# A minibinder for a PIN family toxin

The site on this target, a putative PIN family toxin component of a toxin-antitoxin system from the Terrabacteria group, posed a problem of mixed chemistry. Aromatic and aliphatic side chains lay beside arginines, carboxylates and accessible stretches of backbone. A binder had to cover the nonpolar surface while finding partners for any polar groups that it took out of water.

Target sequence: MKVVADTNVLVSAFIFPGGAPEAFYRLVFERRIELVSSRPLLAELGRVLCDKFDWEPQRAQRALEQIVRLADIVDPSECVADVEADHDDNRVLEAAAEGGVDMIVSGDRHLLELGSWRGIPVQAPAAFLARRSQDRA

Starting minibinder, 88 residues: MPTREFEVQGQEYRVELEEEDGRIRVKATNKTTGEVKEKLLSPSYIEEIKKNGITLEDFAKDPLAMVSLAATVGFPIDESALQFELMQ

The predicted pose of the binder on its target:
């Protein structure tokens, strides 16, 4: 399964261990799911960690390097503007299209309200994990 | 006031959290050297705690979160090697 995650899911995974975002990222780390990302998404993640969460640039860089080792980094050729209210949400959609992902994992209201985008379902981290837990019963 | 002690890279730390004016104040002590660092974190931390539906006490129960805060206030901790060892 190939997935793209919004930046806030990854931020929450690094800031709030023990929650659904971290459990999602653990599946990526264990190579149980394939993460797709892009340079714009990585740049946004680095900015958020440094600017909003007071991380030193070198620390943020190490987190980005971990993602680069785990993820398929795509270079979107299409400029998406489908989410007018949030330009960063469009960067998620652009990566999803380029990577041919099976799912978009997001906690963002604007993305979640789409339900799906170009046939790609959008799910919150907790909902994504709940379905996988049921499959293991 | 949530407090957690831990050892990493041969150093013993104590991290104490307090909510102040809608922000988290972190006081981290390296108990081995006696060095103390203190920082009032950005409002983004409280916003993310609320967004995840947890309390500051719940946040402080996670050892990796507390190690991360010691690094954030400026102690030279390389948490990348510990990320999944402390997730139990």

The structures and binding effects described here were all computed, and would have to be confirmed by experiment. Each round applied changes to the best binder so far, called the baseline, and the result was compared with it.

Round 1. With methionine in place of Ile49, tyrosine in place of Ala71 and glutamate in place of Thr72, predicted affinity was about the same. Met49 lay against target Phe16, as isoleucine had, and Tyr71 made a new hydrogen bond to target Glu56. Glu72 turned threonine's hydrogen bond with target Arg59 into a salt bridge but gave up packing against target Asp54. Elsewhere, the binder gained contacts with target Ser12 and Phe14 and lost hydrogen bonds to target Phe53 and Asp54. Gains and losses may have cancelled, and the starting design remained the baseline.

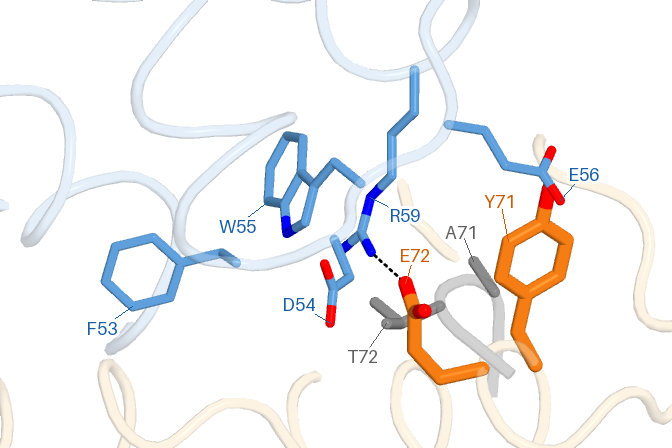
Glutamate in place of Thr72 and tyrosine in place of Ala71 near target Asp54, Glu56 and Arg59, with old side chains gray, new ones orange and target residues blue. These views use one predicted model apiece and draw its polar contacts as dashes; the text follows the consensus of the predictions, so the two can differ.

Round 2. A variant with glycine in place of Ser44, phenylalanine in place of Tyr45 and threonine in place of Gln83 underperformed in silico and was set aside. In the binder's first helix, Ser44 and Tyr45 had hydrogen-bonded to the backbone of target Lys52 and Phe53, respectively, while loop residue Gln83 only grazed the target. The variant could not be placed reliably. Losing both hydroxyls was a plausible cause, as was glycine's tendency to loosen a helix.

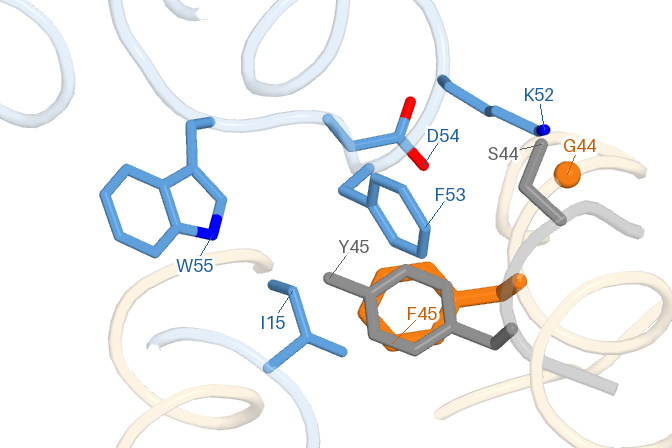
Phenylalanine in place of Tyr45 and glycine in place of Ser44, with target Ile15, Lys52 and Phe53.

Round 3. Asparagine in place of Ser42 raised predicted affinity, and this design became the baseline. From the loop before the first helix, serine had hydrogen-bonded to the backbone of target Lys52. Asparagine bonded instead to the backbone of target Asp51 and rested against target Lys52, while keeping its own backbone bond to target Asp54. The longer amide side chain apparently fitted this end of the target helix better.

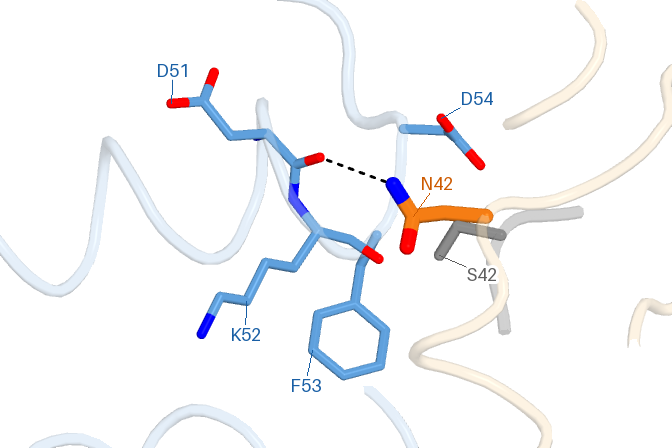
Asparagine in place of Ser42, beside target Asp51, Lys52 and Asp54.

Round 4. With phenylalanine in place of Tyr45, the design was expected to be a much weaker binder, and the baseline stood. Tyrosine had set its ring against target Ile15 and Phe53 and hydrogen-bonded to the latter's backbone. Phenylalanine lacks only the hydroxyl, yet no dependable binding geometry emerged. This suggested that the polar tip helped fix the ring in position.

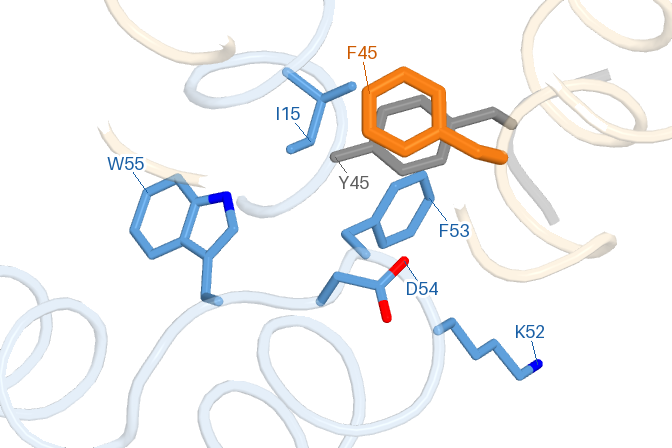
Phenylalanine in place of Tyr45, near target Ile15 and Phe53.

Round 5. Arginine in place of Tyr45, together with tyrosine in place of Phe59, gave far lower predicted affinity. The original rings had covered nonpolar surface, Tyr45 at target Ile15 and Phe53, and Phe59, from the binder's second helix, at target Phe16. The new arrangement was too uncertain to interpret. A flexible cation was probably a poor substitute for tyrosine, although the hydroxyl added at position 59 may also have mattered. Neither change was kept.

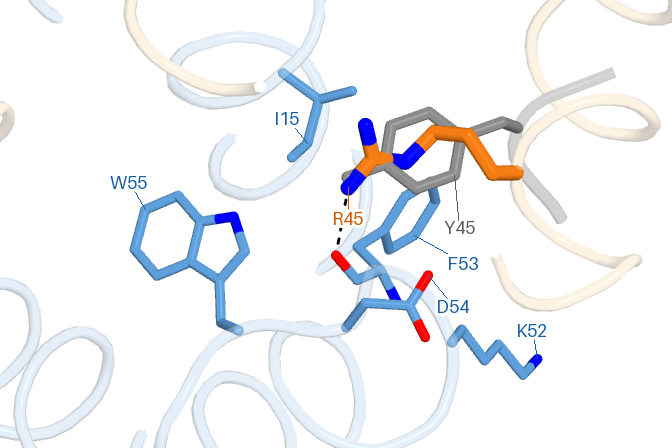
Arginine in place of Tyr45, with target Ile15, Phe53 and Trp55.

Round 6. The combination of aspartate in place of Asn42, valine in place of Tyr45 and tryptophan in place of Phe59 underperformed heavily in silico and was dropped. Without a trustworthy model of the complex, the reasons could only be inferred. Aspartate cannot donate asparagine's hydrogen bond to the backbone of target Asp51, valine has neither ring nor hydroxyl to offer target Phe53, and tryptophan might have crowded target Phe16.

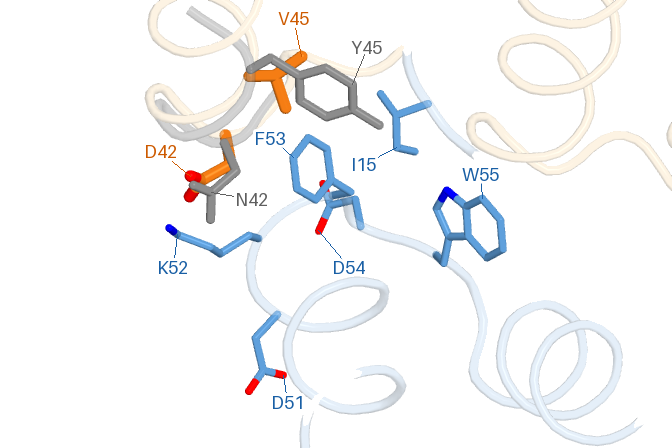
Valine in place of Tyr45 and aspartate in place of Asn42, near target Ile15, Asp51 and Phe53.

Round 7. Serine in place of Asp62 left predicted affinity essentially unchanged. The aspartate, in the loop before the binder's third helix, had leaned on target Pro17, which the smaller serine scarcely reached. That contact seemed to be worth little, and the baseline retained aspartate.

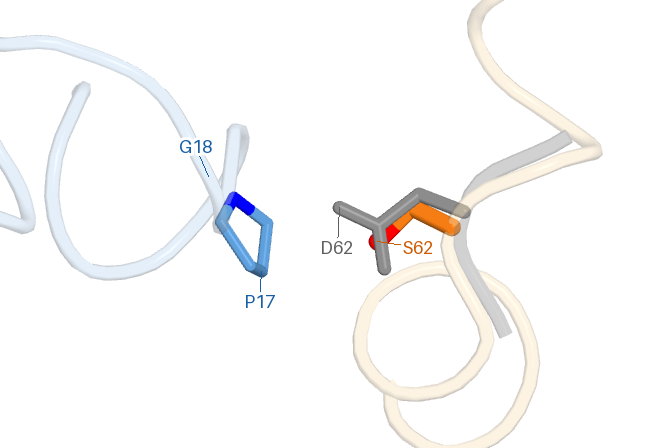
Serine in place of Asp62, beside target Pro17 and Gly18.

Round 8. With leucine in place of Ile24 and lysine in place of Asn52, the design outperformed the baseline in silico and replaced it. Position 24, in the binder's third strand, made no lasting target contact with either side chain. In the first helix, asparagine had only brushed target Ser12 and Phe16, whereas lysine hydrogen-bonded to the serine and lay along the ring. Packing against target Asp54 also passed from binder Lys39 to Leu41. Lysine's long hydrocarbon stem and polar tip offered the likelier explanation, but its effect was not isolated.

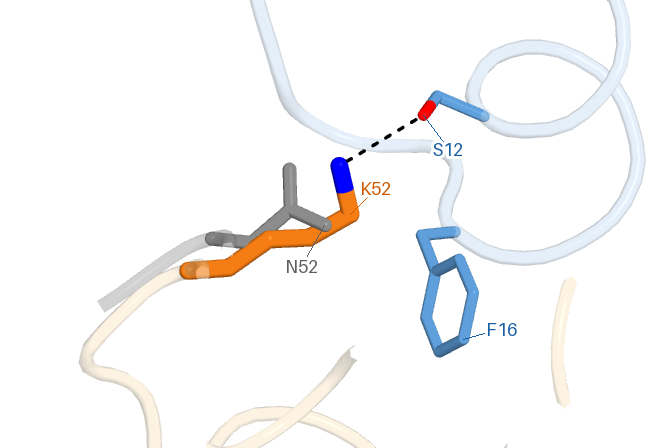
Lysine in place of binder Asn52, with target Ser12 and Phe16.

Round 9. Phenylalanine in place of Tyr45, paired with valine in place of Leu64, lowered predicted affinity sharply. Val64, in the third helix, still met target Pro17, and Phe45 still packed against target Ile15 and Phe53. However, the hydrogen bond to the Phe53 backbone was gone, and neighbouring binder Ser44 lost both its bond to target Lys52 and its packing against target Phe53. Extra contacts from binder Phe84 did not compensate. As in round 4, the ring alone appeared insufficient, and the variant was discarded.

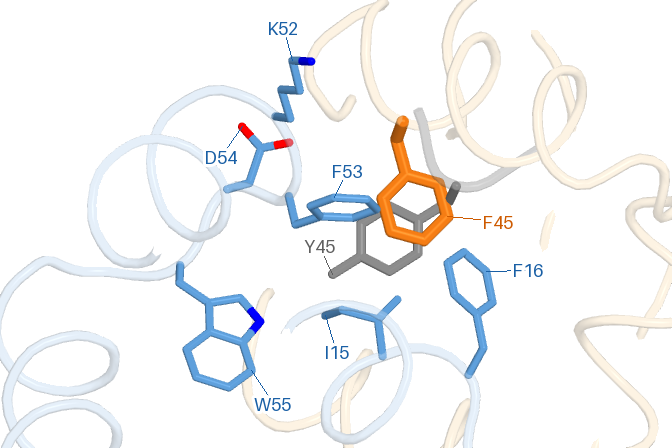
Phenylalanine in place of Tyr45, among target Ile15, Phe16, Lys52 and Phe53.

Round 10. Lysine in place of Thr72 was expected to make a far weaker binder. From the third helix, threonine had packed against target Asp54 and hydrogen-bonded to target Arg59. No convincing pose was found for the variant. A long, positive side chain would probably have repelled that arginine and could not have accepted its hydrogen bond. Threonine stayed.

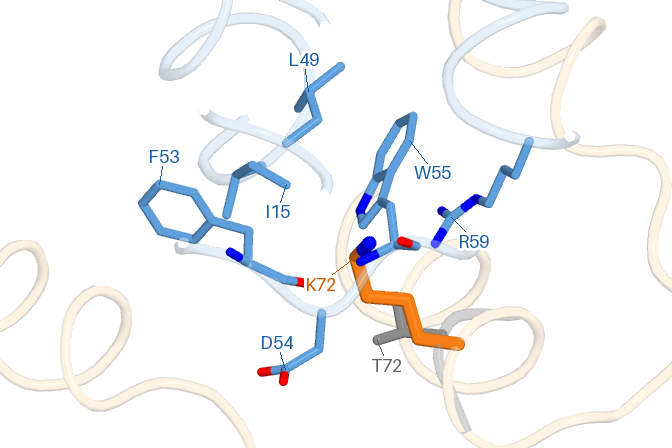
Lysine in place of Thr72, laid onto the earlier design's pose near target Asp54 and Arg59.

Round 11. With leucine in place of Ile49, aspartate in place of Glu79 and glutamine in place of Leu86, predicted affinity was higher, and all three were carried forward. Leu49 preserved the packing against target Phe16. In the binder's terminal loop, Asp79 formed a salt bridge with target Arg59, which glutamate had hardly touched in this baseline, while Gln86 gave up leucine's marginal contacts. Binder Asp78 also paired with target Arg62, and binder Tyr45 and Phe84 reached target Phe16 and Tyr25, respectively, although binder Leu64 left target Pro17. Better charge pairing was a reasonable explanation, but no single change could take the credit.

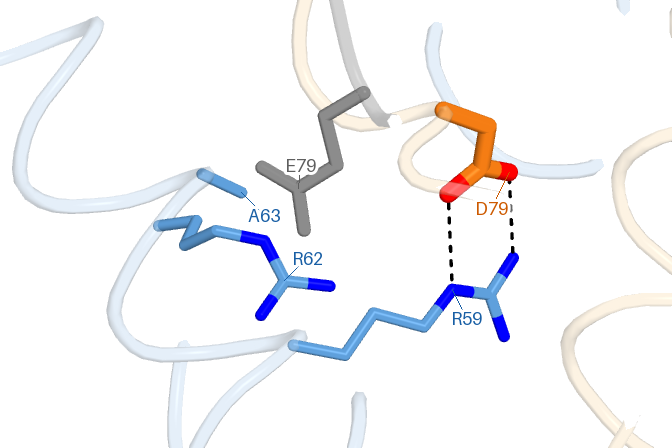
Aspartate in place of Glu79, with target Arg59 and Arg62.

Round 12. A design bearing histidine in place of Leu41, tyrosine in place of Asn42 and isoleucine in place of Phe84 greatly underperformed in silico and was not retained. All three sat in loops: Leu41 had touched target Asp54, Asn42 had bonded to the backbone of target Asp51, and Phe84 had nestled among target Phe14, Tyr25, Arg26 and Phe29. The variant's binding mode was unresolved. Loss of the amide or of the ring in that largely aromatic pocket could have been responsible, and histidine could not be excluded.

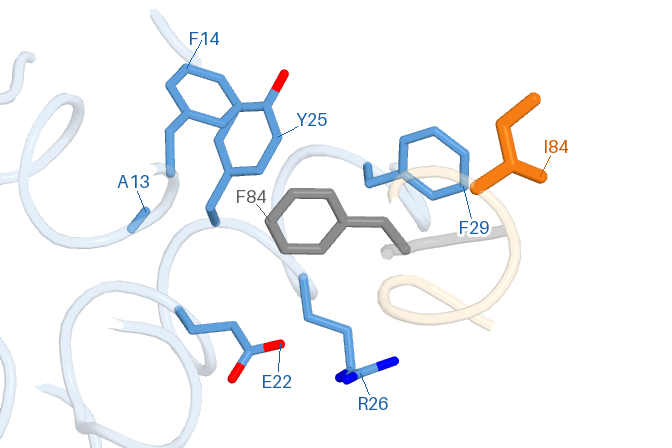
Isoleucine in place of Phe84, among target Phe14, Tyr25, Arg26 and Phe29.

Round 13. Proline in place of Lys39 and tyrosine in place of Asp78 performed on a par with the baseline in silico, so neither was adopted. Lys39, in the fourth strand, had only a glancing contact with target Asp54 to lose. Tyr78 traded the salt bridge with target Arg62 for packing against it. Aromatic rings can associate favorably with arginine, which may have made the exchange roughly even.

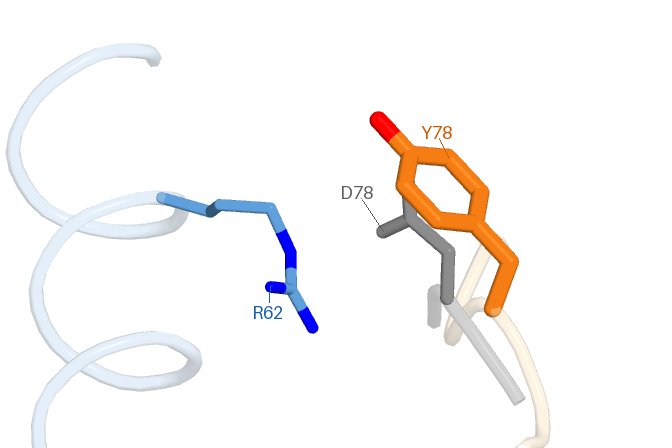
Tyrosine in place of Asp78, beside target Arg62.

Round 14. Serine in place of Asp62, applied to the current baseline, was expected to give a stronger binder and was kept. In this background, the aspartate had touched target Pro17 but also lain near the like charge of target Glu22. Serine removed that charge and only skimmed the proline, against which binder Leu64 packed once more. Relief of repulsion and the restored packing may explain the contrast with round 7, where neither was seen.

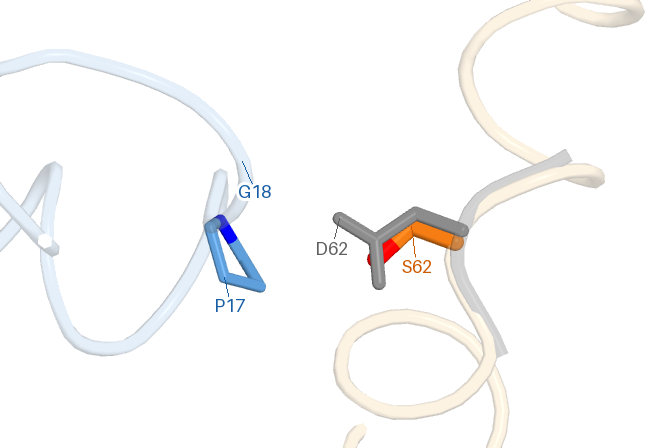
Serine in place of Asp62, with target Pro17 and Gly18.

Round 15. With valine in place of Asn42, predicted affinity was much lower. Valine kept the backbone hydrogen bond to target Asp54 and packed against that residue, but lost the bond to target Asp51 and the contact with target Lys52. Read alongside round 3, this pointed to a need for a side-chain hydrogen-bond donor of suitable reach. Asparagine remained.

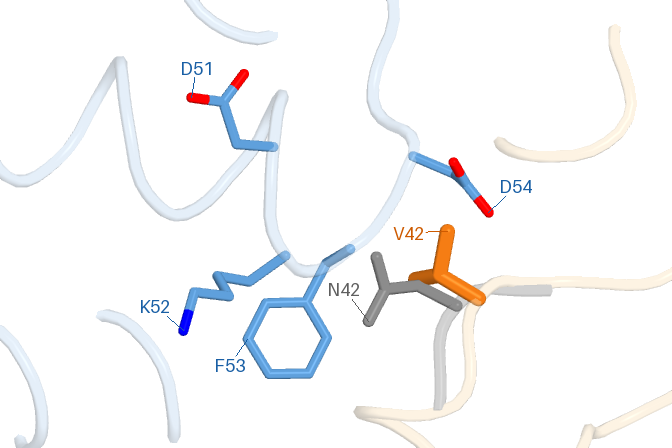
Valine in place of Asn42, near target Asp51, Lys52 and Asp54.

Round 16. Asparagine in place of Thr72 underperformed in silico, leaving the baseline as it was. It still packed against target Asp54, but hydrogen-bonded to the backbone of target Phe53 instead of to target Arg59. Elsewhere, binder Met87 met target Glu22 and binder Leu64 slipped off target Pro17. The link to arginine seemed the more valuable bond, consistent with the tolerance of glutamate in round 1 and the penalty for lysine in round 10.

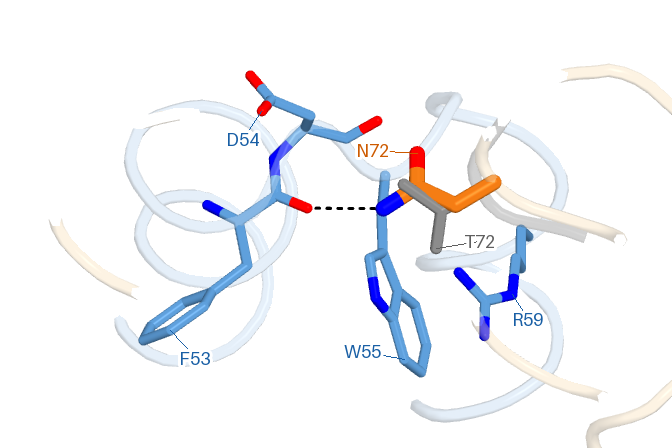
Asparagine in place of Thr72, with target Phe53, Asp54 and Arg59.

The best design overall came from round 14, and its predicted affinity was far higher than that of the start. It carried Leu24, Asn42, Leu49, Lys52, Ser62, Asp79 and Gln86, and its interface was modelled with confidence.

Final sequence: MPTREFEVQGQEYRVELEEEDGRLRVKATNKTTGEVKEKLLNPSYIEELKKKGITLEDFAKSPLAMVSLAATVGFPIDDSALQFEQMQ

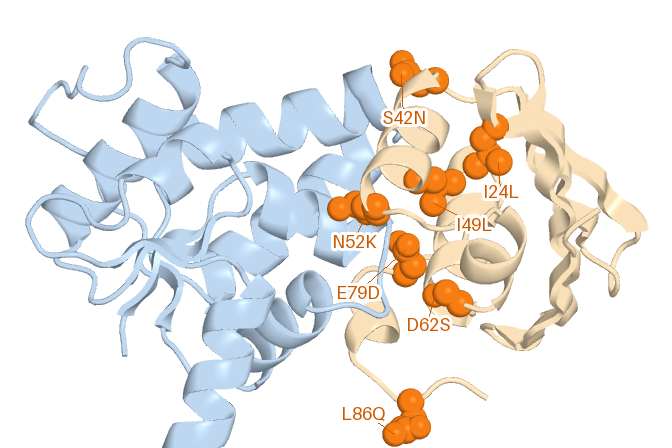
The whole final complex, with the target pale blue, the binder pale orange and side chains that differ from the start as orange spheres.

Above all, the predictions favored a binder that combined packing with hydrogen bonds to the target backbone. This meant tyrosine at position 45 for target Phe53 and asparagine at 42 for target Asp51, with Ser44 between them. Threonine at 72 suited the space beside target Asp54 and Arg59. On less direct evidence, they favored Leu49, Phe59 and the stem of binder Lys52 around target Phe16, aspartates at 78 and 79 facing the target's arginines (with tyrosine tolerated at 78), and phenylalanine at 84 in the aromatic pocket. They argued against removing the hydroxyl at 45, placing a nonpolar side chain such as valine at 42, putting a positive charge at 72 or breaking its link to target Arg59, and leaving an acid at 62 when it lay close to target Glu22.